Edits to a minibinder against an arabinose-binding domain-containing protein

The target was an alpha-L-arabinofuranosidase B arabinose-binding domain-containing protein from Bacillus, possibly represented by a single domain.

Target sequence: MAYLSLYSNNYPNMYIREVTGLGELTTIQTESDQMYASFEWTGAWRYGESGQIRLMINPLIVLRHLPEDNFRIHFSYYGPALDPEAEPKVRADSTFILEPGLIDPNQYSFRSSNYPNRYIRHRDFHLYTEPINQYPDHQYATFRRALPLYQPRYY

Starting sequence of the 94-residue minibinder: MNEEFKKLIEKLFKILNEYSKKKELSAEEMEKLLDETLEIFEEIKKTGVKEKEARKKLYKYVAALVKLGLKFGFAPEVWEVVLELAEIIDEIFK

Predicted structure:
Amino acid sequence: MAYLSLYSNNYPNMYIREVTGLGELTTIQTESDQMYASFEWTGAWRYGESGQIRLMINPLIVLRHLPEDNFRIHFSYYGPALDPEAEPKVRADSTFILEPGLIDPNQYSFRSSNYPNRYIRHRDFHLYTEPINQYPDHQYATFRRALPLYQPRYY
Amino acid sequence: MNEEFKKLIEKLFKILNEYSKKKELSAEEMEKLLDETLEIFEEIKKTGVKEKEARKKLYKYVAALVKLGLKFGFAPEVWEVVLELAEIIDEIFK
Repeated sequence: MAYLSLYSNNYPNMYIREVTGLGELTTIQTESDQMYASFEWTGAWRYGESGQIRLMINPLIVLRHLPEDNFRIHFSYYGPALDPEAEPKVRADSTFILEPGLIDPNQYSFRSSNYPNRYIRHRDFHLYTEPINQYPDHQYATFRRALPLYQPRYY
Repeated sequence: MNEEFKKLIEKLFKILNEYSKKKELSAEEMEKLLDETLEIFEEIKKTGVKEKEARKKLYKYVAALVKLGLKFGFAPEVWEVVLELAEIIDEIFK
């Protein structure tokens, strides 16, 4: 398990952030932006590990692709009260494999476990999973790790 | 499914739908939404309904409430109440 924020390799001032239930790439302006750009990775932070990306502020909310919405990245409830009929699909759609970044192997890419030719990428500042077959798309699927932008007020 | 339970479920979704139409929610409005929801969940608990379909409707409500919380950017203390609602569903149907 690791806490982090994720920023784009090719737009290094822009972070993965939840916006109205969707995955977006944005600058971070407010404390609310910091909260919704801070995540928990549930696996080990090591290449080849599988895990889920969950909101740090509410770890029952997972980043997932939604094939029915053209593989757009959504944030969905994944907690104890989840409908048992829906649970396997939400689990499968939210499971990613942490890999060396496609454009820079010292960085990170996230490959879908249930659609293994697809990677989390940005396009027009929205997030999707898509196949990555040609330059320069490799850079759109490459992200860097930072400490979580949201710092709890316990200090 | 008993008639009191059905009325309570309809009340829950009506309230959620009214809040979902707003462009903004103040902290006071978020608190009121959750207080009203908790009150109705307690009434649902008193009905004694244990049917699979009743549980499924409450799961759908929690999922919709989560979508609302993402739309309006609920603060951490508000999310804690949403998590409490999920635990109440499990208690009702144990």

All structures and effects came from comparing computed models of the complex, and none was measured.

The first candidate, K to T at position 56 with A to T at position 86, left predicted affinity at parity with the starting design. Binder K56, in helix 3, had rested against target D83, whereas T56 made no persistent contact. In helix 4, T86 grazed target L60 and Y77, where alanine had held no lasting contact, and binder L70 lost its packing on target F75. The pair was tolerated but not kept, and the starting design remained the current lead.

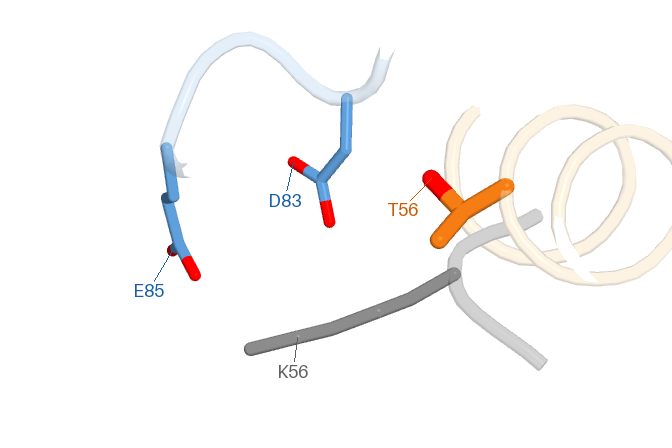
K to T at binder position 56, with the old side chain in gray, the new one in orange and target D83 and E85 in blue. Throughout, dashed lines are the polar contacts of just the one model drawn; the description keeps to bonds found in a majority of the models.

With A to E at position 86 and I to V at position 89, predicted binding was diminished. Neither helix 4 residue had held a stable target contact, and the candidate could not be placed reliably. Glutamate may have been unwelcome near the largely nonpolar surface around target L60 and Y77, but its effect could not be separated from that of the smaller valine. Both edits were dropped.

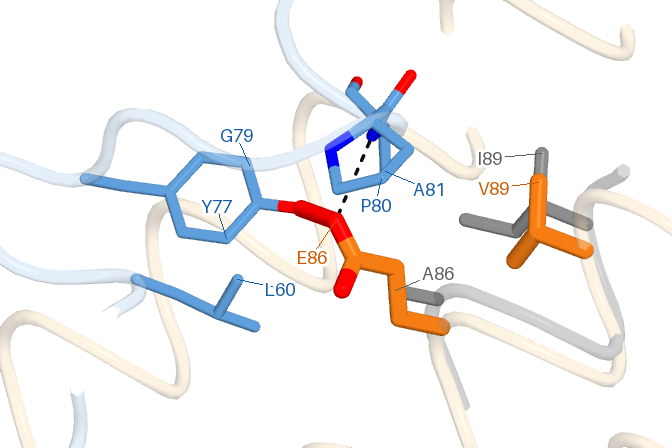
A to E at position 86 and I to V at position 89, with target L60, Y77, P80 and A81.

The candidate with G to K at position 73 showed no change from the current lead in modelled binding. This loop glycine had only brushed target Y36. Lysine packed against that ring, formed a salt bridge with target E18 and hydrogen-bonded to its backbone. It also approached the like-charged target R17, while binder L70 lost contact with target F75 and binder P76 with target I57. Gains and costs may have cancelled, and the edit was set aside.

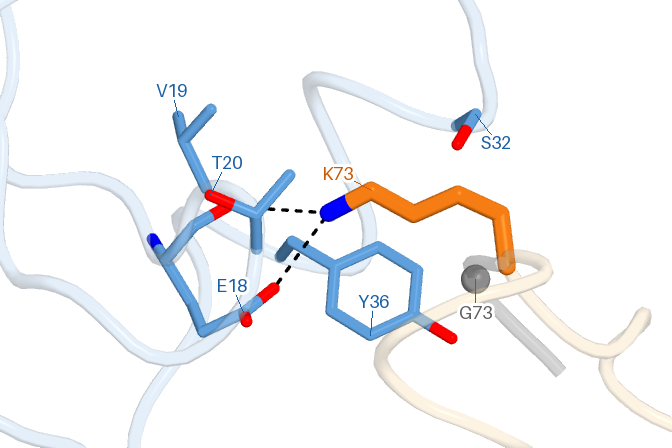
G to K at position 73, with target E18, S32 and Y36.

Checked in silico, L to E at position 83 looked neutral. Glutamate packed against target L60 from helix 4 as leucine had, presumably through the nonpolar stem of its side chain. Elsewhere, binder K52 gained a salt bridge with target E85 and binder V62 met target A81, without net benefit. The edit was not retained.

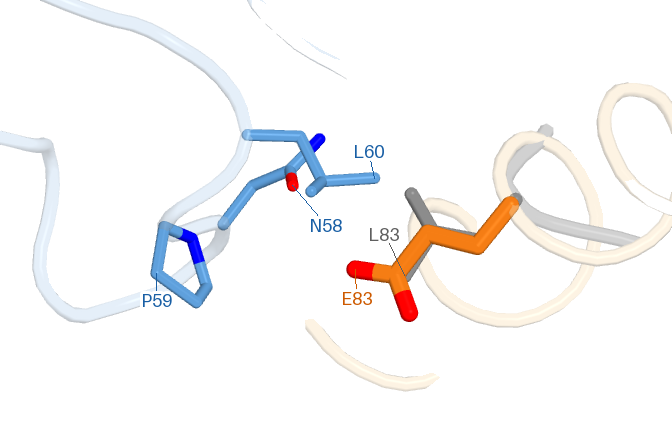
L to E at position 83, with target N58, P59 and L60.

The verdict on L to S at position 70 with K to Y at position 71 was greatly reduced predicted binding. Binder L70, in helix 3, had packed against target E18, I61 and F75, while its neighbor K71 only skimmed target T20. No dependable model of the complex emerged. Replacing a well-packed leucine with a small polar residue was a plausible cause, although the tyrosine might have contributed. The pair was discarded.

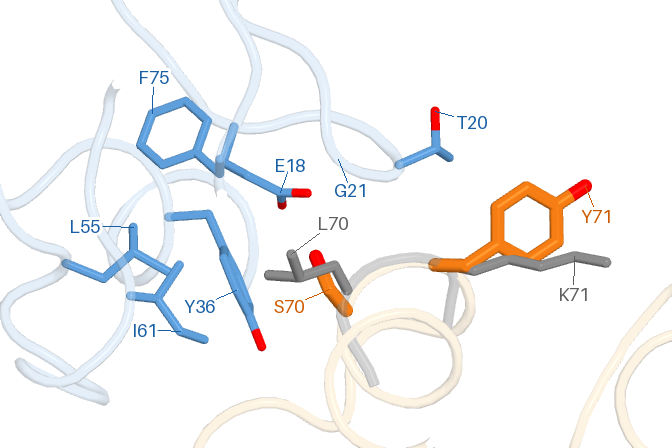
L to S at position 70 and K to Y at position 71, overlaid on the earlier pose, with target E18, T20, I61 and F75.

The candidate carrying A to W at position 86 gave a large loss in predicted affinity and was rejected. Alanine had made no regular target contact, and with tryptophan the binder's placement became uncertain. Since threonine here had already reached target L60 and Y77, the gap probably had room for a small side chain but not a bulky double ring.

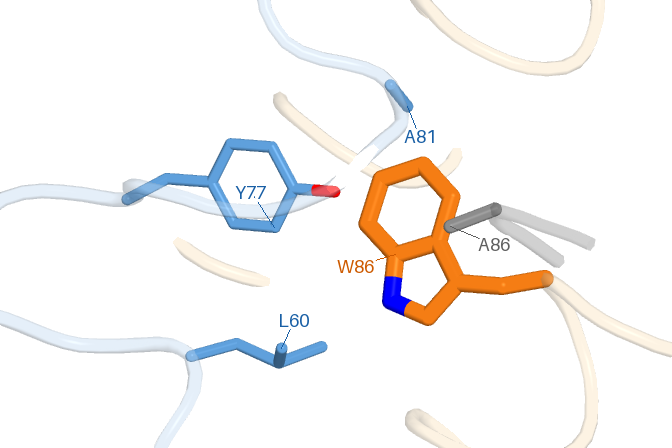
A to W at position 86, with target L60, Y77 and A81.

With K to Q at position 56, modelled binding was preserved. The lysine's packing on target D83 gave way to a glancing contact between glutamine and target A81, and binder L70 again lost target F75. As with the threonine candidate, this suggested that the starting design depended little on a positive charge here. The current lead stood.

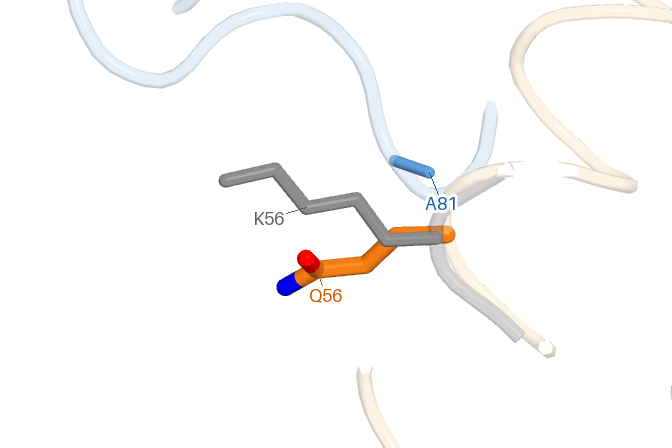
K to Q at position 56, with the old binder overlaid on the new pose and target A81 drawn.

L to M at position 70 was a predicted regression from the current lead. The leucine's packing against target E18, I61 and F75 had no trustworthy counterpart in the new model. Methionine is hydrophobic and similar in volume, but unbranched and more flexible, so the site appeared to be sensitive to shape as well as polarity. Leucine was kept.

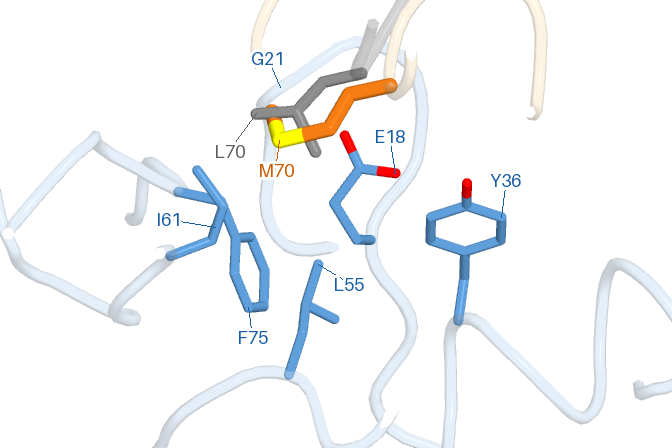
L to M at position 70, with target E18, L55, I61 and F75.

In silico, L to H at position 70 with D to N at position 90 looked like a major downgrade. Binder D90, in helix 4, had no persistent target contact to lose, whereas L70 was well packed. The binding mode was left unresolved. Suspicion fell on the histidine, though this candidate alone could not separate the edits, and neither was adopted.

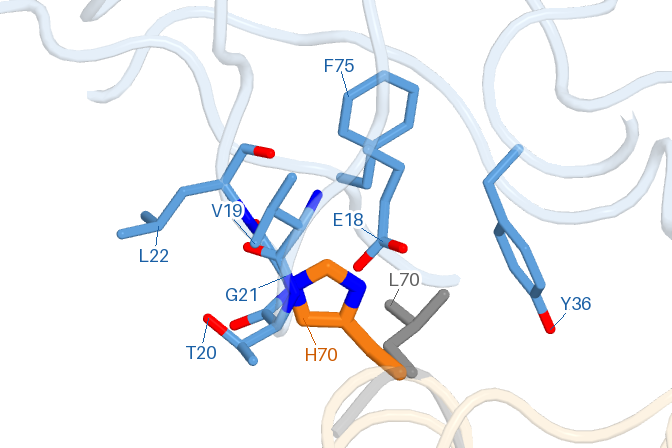
L to H at position 70, overlaid on the earlier pose, with target E18, Y36 and F75.

For L to H at position 70 alone, the verdict was sharply reduced predicted binding, again without a reliable pose. Histidine was therefore sufficient to produce a loss like the preceding one. Its flat, polar ring was probably a poor substitute for leucine against the hydrophobic target I61 and F75. The current lead was unchanged.

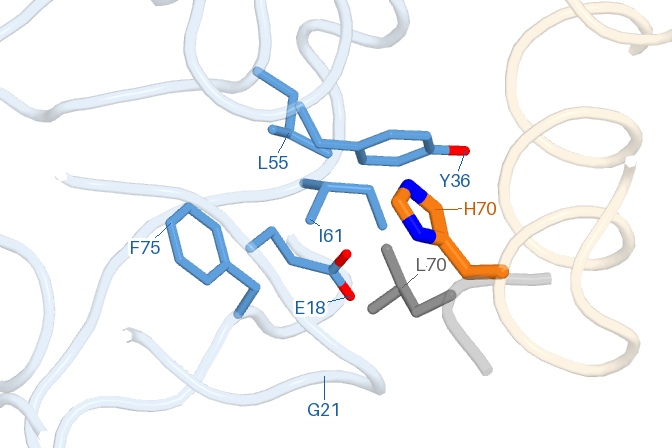
L to H at position 70, with target E18, L55, I61 and F75.

The candidate with W to S at position 79 was at parity in predicted affinity. Binder W79, in helix 4, had hydrogen-bonded to target Y36 and packed on target I57, N58 and I61. Serine touched only N58, to which it hydrogen-bonded, and the binder shifted. The backbones of binder G73 and A75 took over from binder F74 in hydrogen-bonding to target Y36. Binder V62 gained target A81, and binder P76 left target M35. This rearrangement seemed to compensate for the missing ring, but the edit was not carried forward.

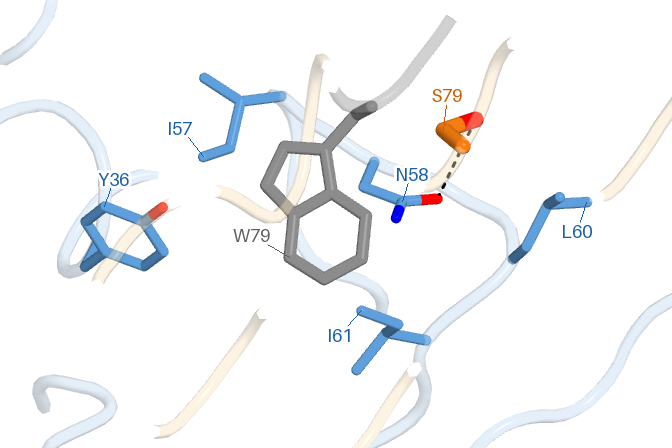
W to S at position 79, with target Y36, I57, N58 and I61.

With Y to H at position 59, computed binding was diminished. The helix 3 tyrosine had lain against target A81, and the histidine candidate yielded no well-defined pose. A smaller, more polar ring may have covered this target loop less effectively. Tyrosine was retained.

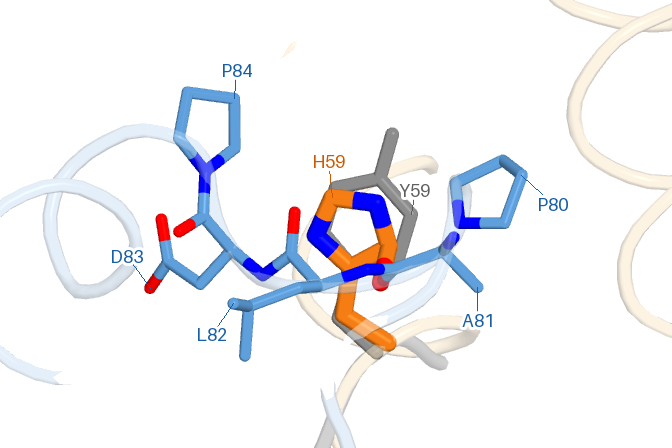
Y to H at position 59, with target P80, A81, D83 and P84.

L to V at position 70 was a steep predicted regression from the current lead and was discarded. The complex could not be modelled with confidence. Valine is nonpolar but shorter than leucine, and may have failed to span target E18, I61 and F75. Its branching next to the backbone also suits a helix less well.

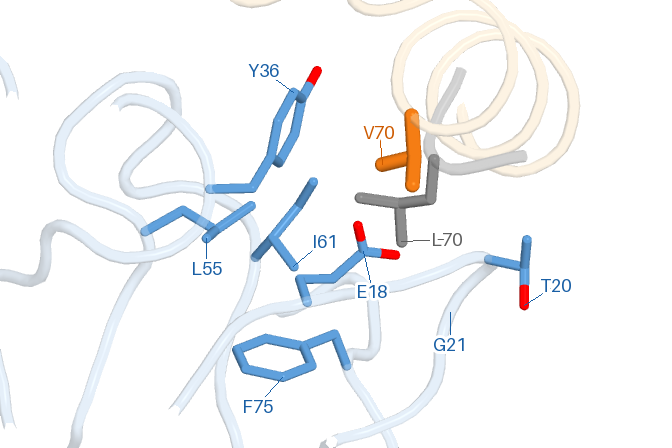
L to V at position 70, with target E18, L55, I61 and F75.

Checked in silico, L to A at position 70 looked like a severe downgrade, with no credible placement of the binder. Alanine favors helices, so lost packing around target E18 and I61 was a likelier explanation than a weakened helix. Leucine stayed, with methionine, the nearest in size and character, having been the least damaging replacement.

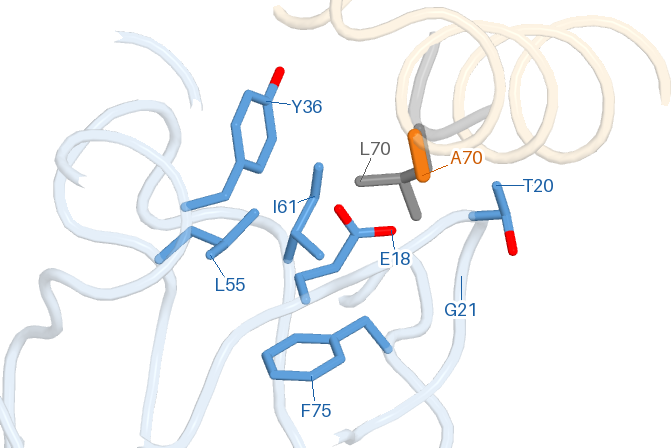
L to A at position 70, overlaid on the earlier pose, with target E18, I61 and F75.

The verdict on G to K at position 73 with D to N at position 90 was improved predicted binding. Where glycine had grazed target Y36, lysine again packed on it, made a salt bridge and a hydrogen bond with target E18, and lay near target R17. Binder N90 packed on target P80, a contact aspartate had lacked, while binder L70 lost target F75. Because the lysine alone had been neutral, asparagine appeared to tip the balance, perhaps by removing a negative charge near an acidic target loop. Whether it would help without the lysine was unknown. This candidate became the current lead.

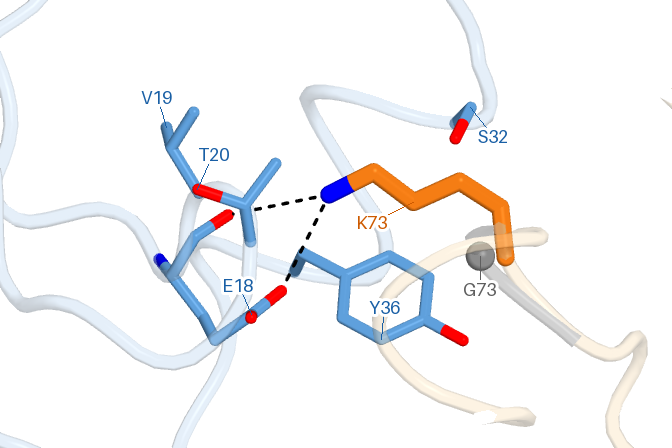
G to K at position 73, with target E18, S32 and Y36.

The candidate combining K to N at position 56 and F to A at position 74 gave a loss in predicted affinity. In the current lead, binder K56 formed a salt bridge with target E85, whereas asparagine merely brushed target P84. At position 74, in helix 4, alanine kept the backbone hydrogen bond to target Y36. The lost salt bridge could have mattered, although earlier replacements of K56 had been tolerated, and removing the phenylalanine ring could have loosened the binder itself. Neither edit was kept.

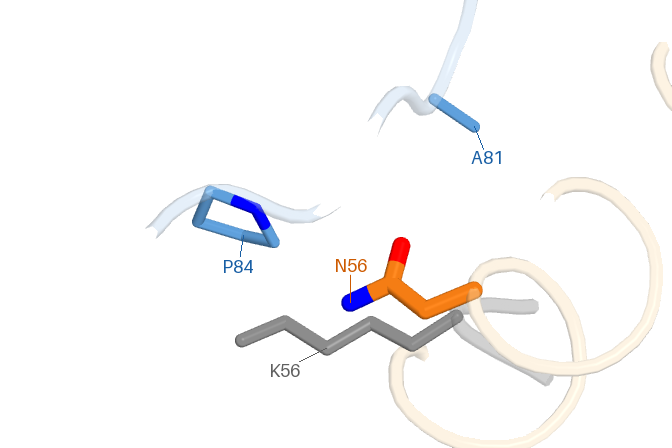
K to N at position 56, with the old binder overlaid on the new pose and target A81 and P84 drawn.

With L to F at position 68, predicted binding was enhanced. Neither side chain at this helix 3 position made lasting contact with the target, so direct contacts did not explain the gain. Binder K56 acquired a salt bridge with target D83, and binder K73 lost its hydrogen bond to the backbone of target E18. The larger ring may have adjusted packing within the binder. The edit joined K73 and N90 in the current lead.

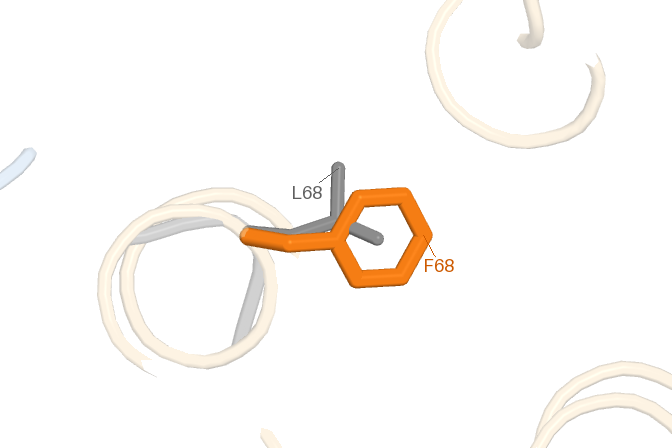
L to F at position 68, with no target residue near enough to be drawn.

W to R at position 79 was a large predicted improvement on the current lead and was adopted. Arginine gave up the tryptophan's hydrogen bond to target Y36 and its packing on target I57 and I61, lying instead along target N58 and P59. The backbones of binder K73 and A75 gained hydrogen bonds to target Y36, and A75 also packed against it. Binder P76 lost target M35, and binder I89 lost target A81. Removing the ring may have let the backbone settle against Y36, but serine had allowed similar bonds without a gain. Arginine's longer reach, or the edits accumulated since, might account for the difference.

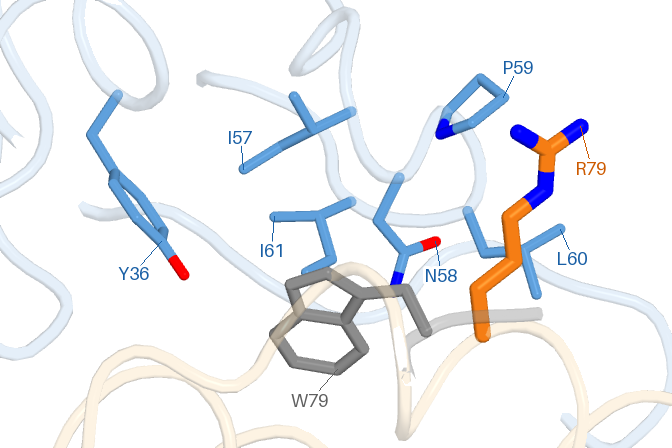
W to R at position 79, with target Y36, I57, N58, P59 and I61.

The best design overall thus carried F68, K73, R79 and N90. It had a confidently modelled interface and was predicted to bind far better than the starting design.

Final sequence: MNEEFKKLIEKLFKILNEYSKKKELSAEEMEKLLDETLEIFEEIKKTGVKEKEARKKLYKYVAALVKFGLKFKFAPEVREVVLELAEIINEIFK

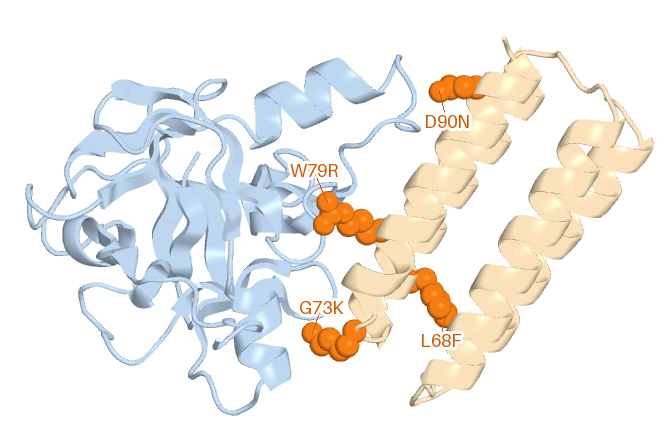
The final complex, with the target in pale blue, the binder in pale orange and side chains that differ from the start as orange spheres.

Against this target, the predictions favored a nonpolar face on binder helix 3. Leucine at position 70, against target E18 and I61, was the clearest requirement, as smaller, polar and unbranched replacements all fared worse. Beside it, binder V62 and V66 covered target Y77 and, respectively, A81 and I61, though neither was varied. Tyrosine was preferred to histidine at position 59, over target A81, D83 and P84. Lysine at position 56 ended up paired with target D83 and E85, although it had been dispensable in the starting design.

Around target Y36, the final model relied on backbone hydrogen bonds from binder positions 73 to 75, with K73 and A75 packing on the ring and P76 on target I57. The predictions favored arginine over tryptophan at position 79, along target N58 and P59. Farther along helix 4, binder V82 met target Y77, while position 83, beside target L60, accepted leucine or glutamate. Position 86, near target P80 and A81, suited a small side chain, and tryptophan, and possibly glutamate, were best avoided there. Phenylalanine at position 68 and, alongside K73, asparagine at position 90 were also favored, although neither held a persistent target contact in the final model.